The starting design was an 83-residue minibinder that set the face of a β-sheet against a sigma 54 modulation/S30EA-like ribosomal protein from Nocardia puris, or possibly one domain of it. All structures and outcomes here were computed, and none was measured.

Target: MPYFPRPIEERGILRRKSFARTAQTRDEAALDMALLDYDFHLFTESGSGVDSVLYRPGSTGFRLTQLDPRPEQVSAAREAVSISAASAPELGIDAAVDCLELTGWPFVFYWDPQRGRGHVLYHRYDGHYGLLTPAAVWMRIIDVVGLAATEPAGSTAGRRC

Starting design: MKKLNYREYGGYLYASLRFKDEDGNIIEVDVFYDPKTKEITIFFYRLDEEGDIVEDPKVLRISIENAKYFTEEDVYEAYLKVR

Computed backbone of the complex, before any changes:
Amino acid sequence: MPYFPRPIEERGILRRKSFARTAQTRDEAALDMALLDYDFHLFTESGSGVDSVLYRPGSTGFRLTQLDPRPEQVSAAREAVSISAASAPELGIDAAVDCLELTGWPFVFYWDPQRGRGHVLYHRYDGHYGLLTPAAVWMRIIDVVGLAATEPAGSTAGRRC
Amino acid sequence: MKKLNYREYGGYLYASLRFKDEDGNIIEVDVFYDPKTKEITIFFYRLDEEGDIVEDPKVLRISIENAKYFTEEDVYEAYLKVR
Repeated sequence: MPYFPRPIEERGILRRKSFARTAQTRDEAALDMALLDYDFHLFTESGSGVDSVLYRPGSTGFRLTQLDPRPEQVSAAREAVSISAASAPELGIDAAVDCLELTGWPFVFYWDPQRGRGHVLYHRYDGHYGLLTPAAVWMRIIDVVGLAATEPAGSTAGRRC
Repeated sequence: MKKLNYREYGGYLYASLRFKDEDGNIIEVDVFYDPKTKEITIFFYRLDEEGDIVEDPKVLRISIENAKYFTEEDVYEAYLKVR
């Protein structure tokens, strides 16, 4: 994808949440790709609960890659969708930038152990990098974090220490 | 008014500047001139007080015979048209 040639040292990262505000099926993600004219779409897959990217590997069809593949748990799809068996690589942001520059791929899908969740790094048309993270929030995770912050001493938290 | 300080990158002439508009927004402007097409492409970014880009840029494209004729005053005039 062509983009304006910025000096590498002047390229910033614009952080954005995926347009997928809630967990989606593959068919819902494919619809969003068509409506937004995107080459790829980061979302939390509703059947498996796993952060995923849907993209077009060629002129027809879709391919799904997941942070941690759960093909037996992925929601059924109307269209043919192949599912990658490979887990997303574990990277930091600098390594992800190096990977994007080295491969020439339209995007790099990876897991950042410090931040959690799936990340998609890509070249923006303006010559900066874009970084997408999932927008969908798993209510159970939020509730646990909030409860742990306010729970009395001697609860389940005691088992972890 | 002041001329832009262009540098060569990737076949383009590139210049950058910042200013504060009348509403107090911090604006960064990146100017690319393509000598093959004789077109300027201008990206207008709004920055927060920490200098980070907070939204997608506004983009303008202008035909001009030579990049040297496009000045800092012209940048501000262009900004007023797209804001």

On the binder's first two strands, Arg7 and Tyr14 engaged the target's helical Glu10, while Tyr9 and Tyr12 lay against its loop residues Phe4, Pro5 and Pro7. On the next two, Asp30, Phe32, Thr41, Phe43 and Tyr45 together covered the target's Phe4, Arg6, Tyr125, Asp126 and His128. A binder loop bearing Ile53 and Asp56 reached the target's strands. Each variant was built on the best design so far, the incumbent, and compared with it.

The first mutation, Ile40→Met, changed a residue on the binder's fourth strand that had no consistent contact with the target. Predicted affinity decreased relative to the incumbent. The variant could not be placed reliably on the target, and no direct contact explained why. A β-branched isoleucine may have supported the strand better than flexible methionine.

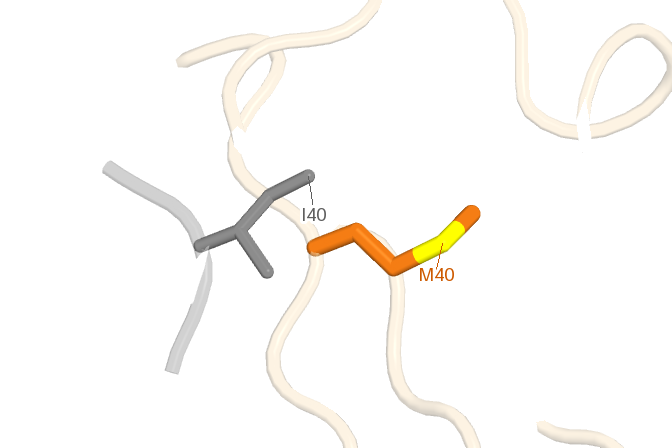
Ile40→Met, with the old side chain gray and the new one orange; target residues, blue in these close-ups, are too distant to appear here. The close-ups each come from a single predicted structure, whose polar contacts are dashed; the text goes by what most predictions agree on, which may be fewer bonds.

Tyr45→Ala trimmed a fourth-strand residue that hydrogen-bonded to the target's Arg6 and Asp126 and rested against its His128. Predicted recognition of the target was poorer than in the incumbent. No dependable binding arrangement emerged, probably because a methyl group could neither reach the polar partners nor cover the histidine.

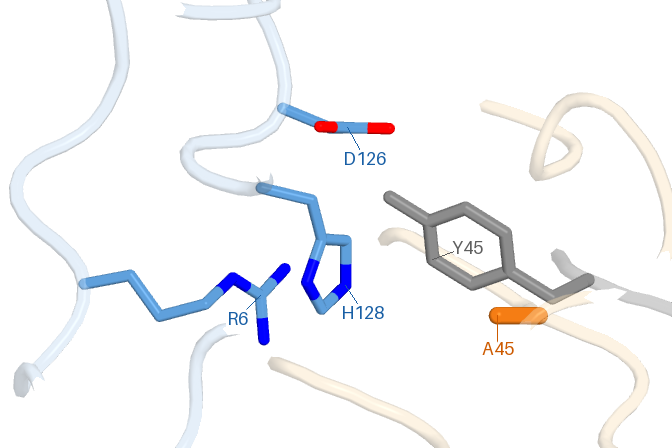
Tyr45→Ala beside target Arg6, Asp126 and His128.

Tyr45→Asn put a small amide at that same junction of Arg6, Asp126 and His128. Its predicted effect was to weaken binding greatly, and the complex was again poorly defined. Asparagine can form hydrogen bonds, so polarity alone seemed insufficient. Like alanine, it lacked the ring that gave tyrosine both its reach and its packing surface.

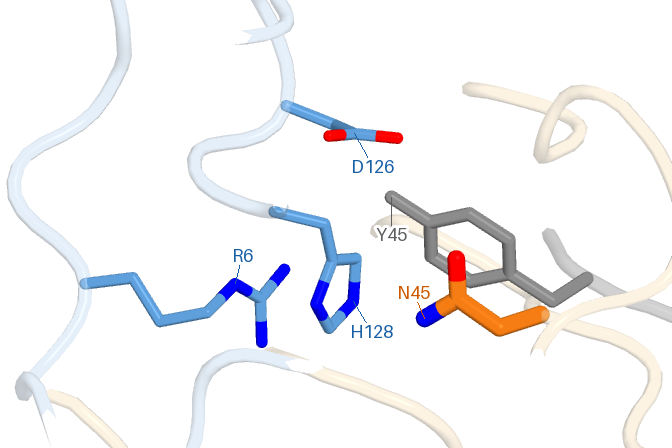
Tyr45→Asn with target Arg6, Asp126 and His128.

Asp56→Tyr replaced the binder loop's carboxylate, which formed salt bridges with the target's Arg16 and Arg124. The mutation was predicted to be highly detrimental, leaving the binder's position uncertain. Two neighbouring arginines make a strongly positive patch, and a neutral ring presumably could not substitute for their counter-charge.

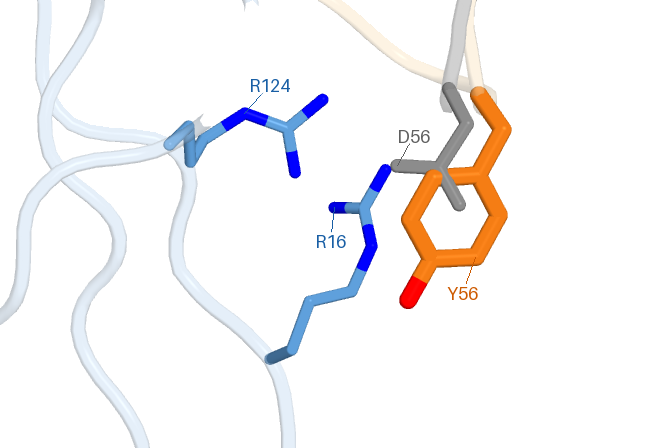
Asp56→Tyr, laid onto the earlier design's pose, with target Arg16 and Arg124.

Next came Phe32→Glu, on the third strand, where the ring lay against the target's Phe4 and Arg6. This tended to worsen modelled binding, and no trustworthy pose was found. Although glutamate might in principle pair with an arginine, the site appeared to need a broad nonpolar face against Phe4 and the arginine's side chain.

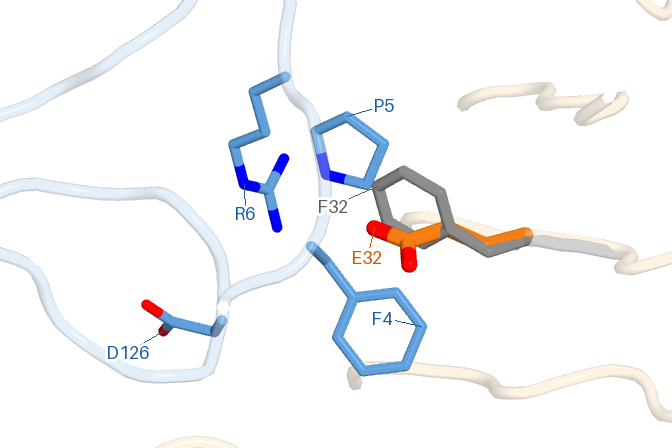
Phe32→Glu, overlaid on the earlier pose, near target Phe4, Pro5, Arg6 and Asp126.

Tyr14→Leu altered a second-strand residue that both packed against and hydrogen-bonded to the target's Glu10. Predicted affinity fell relative to the incumbent. The variant did not settle into a clear orientation. Leucine kept some hydrophobic bulk but gave up the hydroxyl and the flat ring, either of which may have mattered.

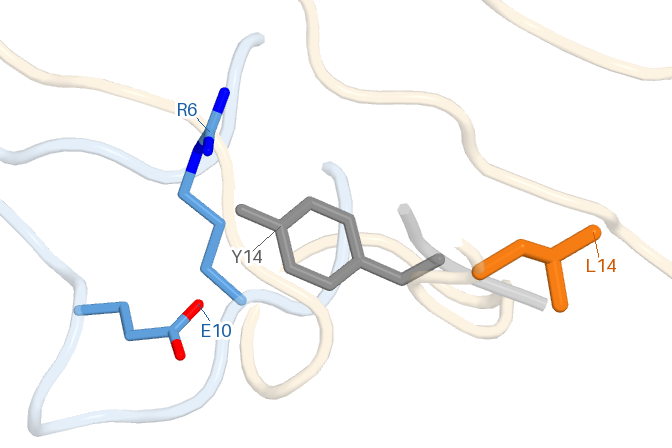
Tyr14→Leu, superimposed on the earlier pose, with target Arg6 and Glu10.

Asp56→Trp returned to the residue that paired with the target's Arg16 and Arg124. Computed affinity decreased sharply, with no reliable model of the complex. Aromatic rings can stack on arginines, but neither tryptophan nor tyrosine sufficed here, suggesting that the site wanted negative charge, a compact side chain, or both.

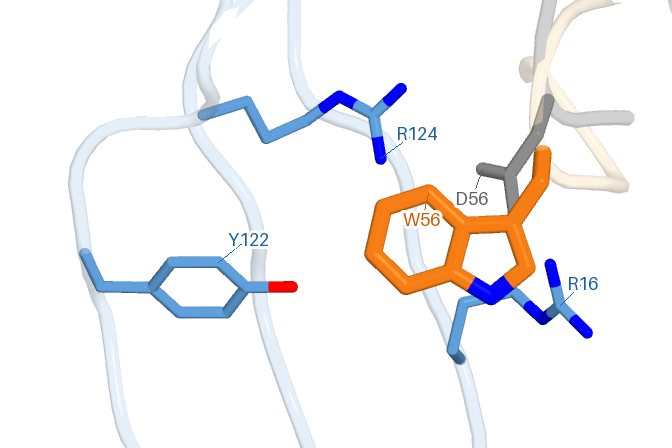
Asp56→Trp near target Arg16, Tyr122 and Arg124.

Arg7→Glu reversed the charge of a first-strand residue that made a salt bridge with the target's Glu10. Modelled recognition was far poorer than in the incumbent, and the binder's placement became ambiguous. With Glu9 and Glu10 side by side on the target helix, attraction had probably turned into repulsion.

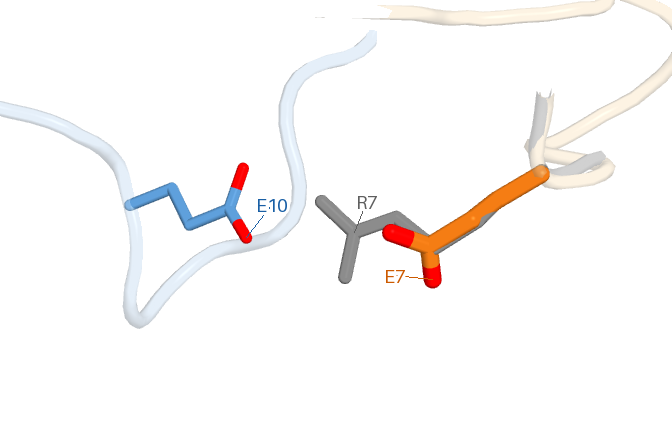
Arg7→Glu, set onto the earlier pose, with target Glu10.

Phe43→Lys exchanged a fourth-strand ring that sat against the target's Phe4, Tyr125 and Asp126. The computed effect was to weaken binding severely. No convincing pose remained. Any attraction to Asp126 was likely outweighed by the lost aromatic packing and the cost of burying a charge near Phe4.

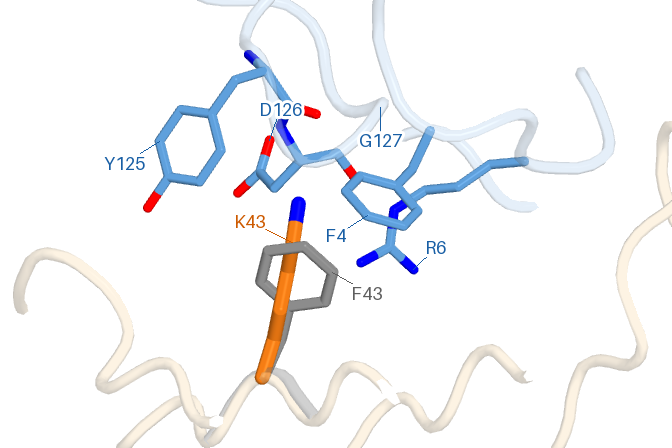
Phe43→Lys, laid onto the earlier pose, among target Phe4, Arg6, Tyr125, Asp126 and Gly127.

Ile26→Leu swapped isomers at a third-strand position with no regular target contact. It was predicted to be beneficial, and this variant became the incumbent. Leucine made no lasting contact either, so the interface did not explain the gain. A subtle adjustment within the binder was one possibility.

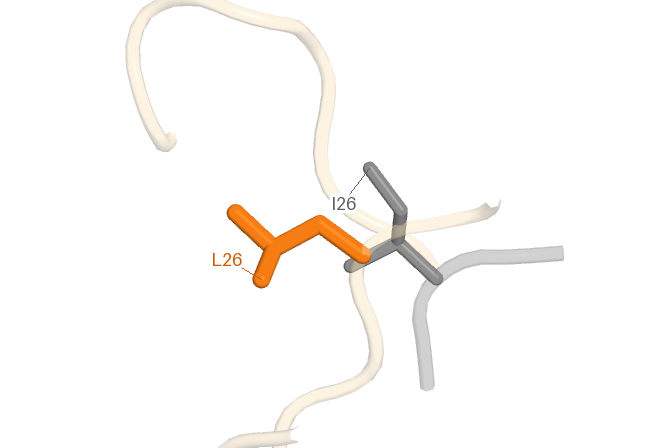
Ile26→Leu, with no target residue close enough to be drawn.

Phe32→Gln, made with Leu26 now in place, revisited a ring that in this incumbent touched the target's Phe4, Pro5 and Arg6. It worsened predicted binding considerably. Glutamine retained only the Phe4 contact, and the binder's Tyr12 lost its own hold on Phe4. Elsewhere, binder Asp30 gained a hydrogen bond to target His128, binder Asp52 a salt bridge with target Arg15, and binder Ile53 a backbone hydrogen bond with target Ile13, yet these did not compensate. Since neutral glutamine and charged glutamate both lost ground, the missing ring was the likelier cause than charge.

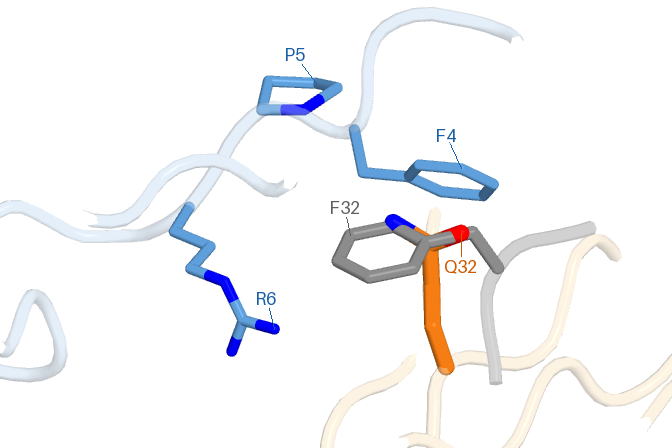
Phe32→Gln with target Phe4, Pro5 and Arg6.

Ile53→Met changed the loop residue that nestled against the target's Leu14 and His128. Predicted affinity fell steeply, and the complex could not be modelled with confidence. Methionine is also hydrophobic, so the compact, branched shape of isoleucine probably counted as much as its greasiness.

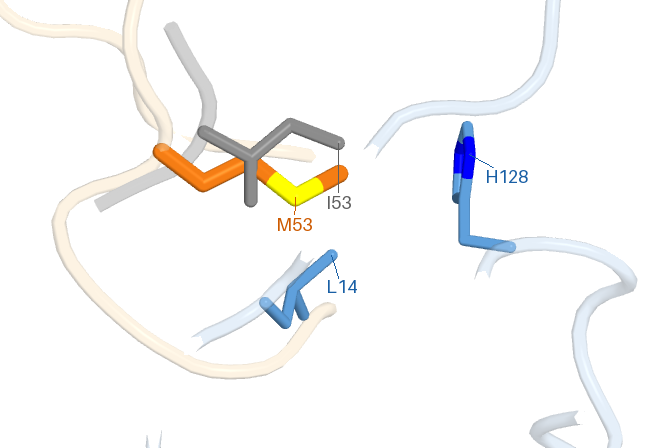
Ile53→Met, overlaid on the earlier pose, with target Leu14 and His128.

Ile53→Tyr offered a ring to the same Leu14 and His128 surface. Expected affinity decreased greatly against the incumbent, again without a well-defined pose. Taken with methionine, this suggested a close-fitting site that tolerated longer side chains poorly.

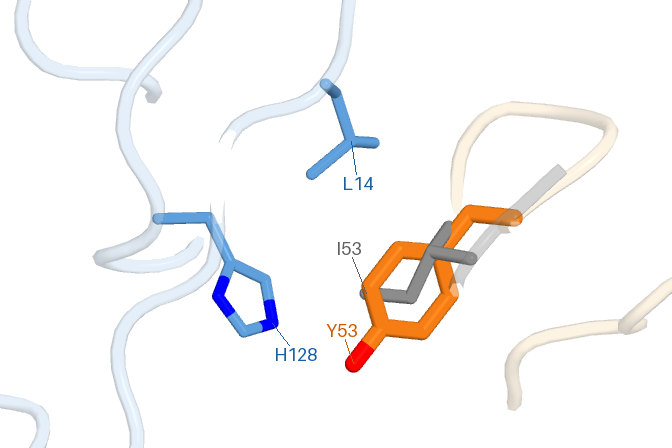
Ile53→Tyr beside target Leu14 and His128.

Asp30→Ser shortened a third-strand residue that packed against the target's Arg6 and formed a salt bridge with it. Predicted recognition improved, and the new incumbent carried both Leu26 and Ser30. Serine held Arg6 through a hydrogen bond instead. A small neutral partner may have fitted better, or spared the binder a carboxylate near the target's acidic residues. Evidently not every salt bridge was worth keeping.

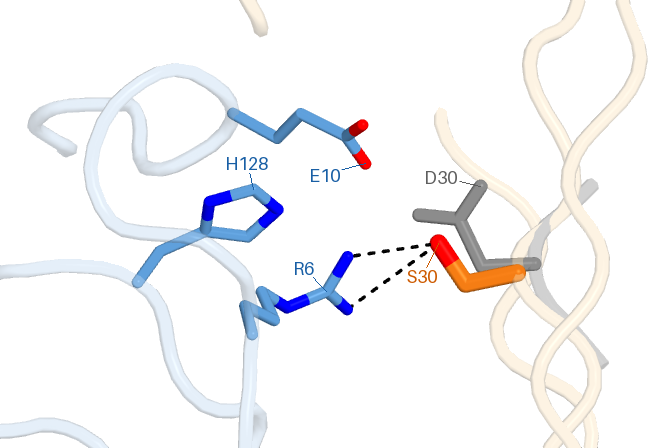
Asp30→Ser with target Arg6, Glu10 and His128.

Leu60→Tyr enlarged a fifth-strand residue that had no steady contact with the target. It strengthened predicted binding and was kept. Tyr60 also stayed off the interface, but the binder's Arg7 gained packing on target Pro7 and a salt bridge with target Glu9, while binder Tyr14 lost its hydrogen bond to Glu10. This hinted at a small shift in how the sheet was seated, though the contacts did not show how Tyr60 would cause it.

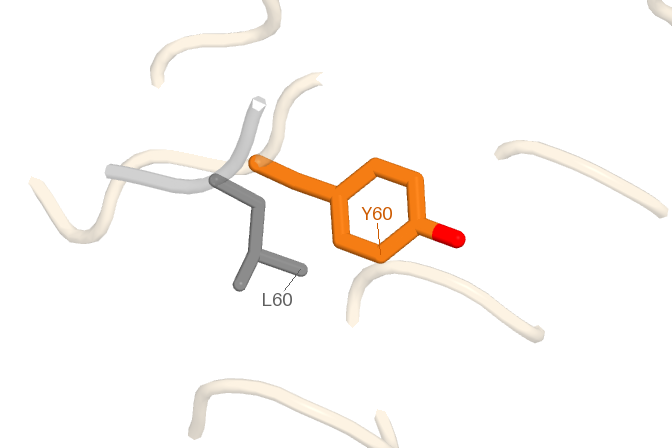
Leu60→Tyr, with no target residue near enough to show.

The best design overall was therefore Ile26→Leu/Asp30→Ser/Leu60→Tyr. Its interface was modelled with confidence, and its predicted binding was far better than that of the starting design.

Final design: MKKLNYREYGGYLYASLRFKDEDGNLIEVSVFYDPKTKEITIFFYRLDEEGDIVEDPKVYRISIENAKYFTEEDVYEAYLKVR

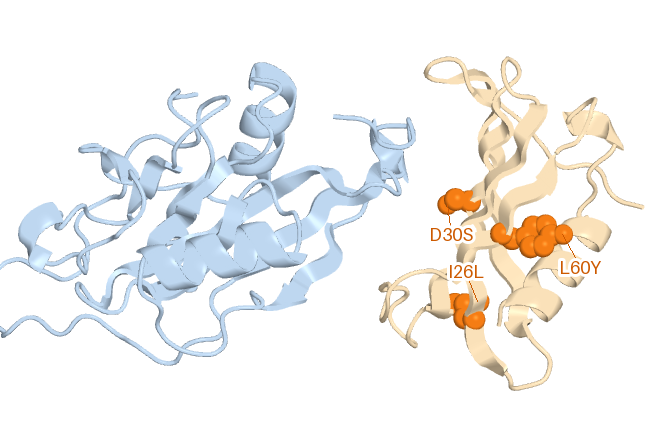
The final complex, with the target pale blue, the binder pale orange and the side chains that differ from the start as orange spheres.

For this target, the predictions favored an aromatic sheet face with complementary charges on either side. The binder's Phe32 and Phe43 supplied rings around the target's Phe4, and Tyr45 supplied both ring and hydroxyl for Arg6, Asp126 and His128. Tyr14 was preferred to leucine against the target's Pro7 and Glu10. On the flanks, the models favored positive Arg7 facing Glu9 and Glu10, negative Asp56 facing Arg16 and Arg124, and compact, branched Ile53 against Leu14 and His128. At binder position 30, a small neutral hydrogen-bonding partner for Arg6 was favored over aspartate. The binder's Tyr9, Tyr12 and Thr41 added packing, and its Arg61 hydrogen-bonded to target Tyr125, but these were never varied.

The predictions argued against replacing the interface rings with small or polar side chains, reversing the charge at position 7, putting aromatics at 56, or lengthening the side chain at 53. Away from the contact surface they favored Leu26, Ile40 and Tyr60, so positions that did not touch the target still deserved attention.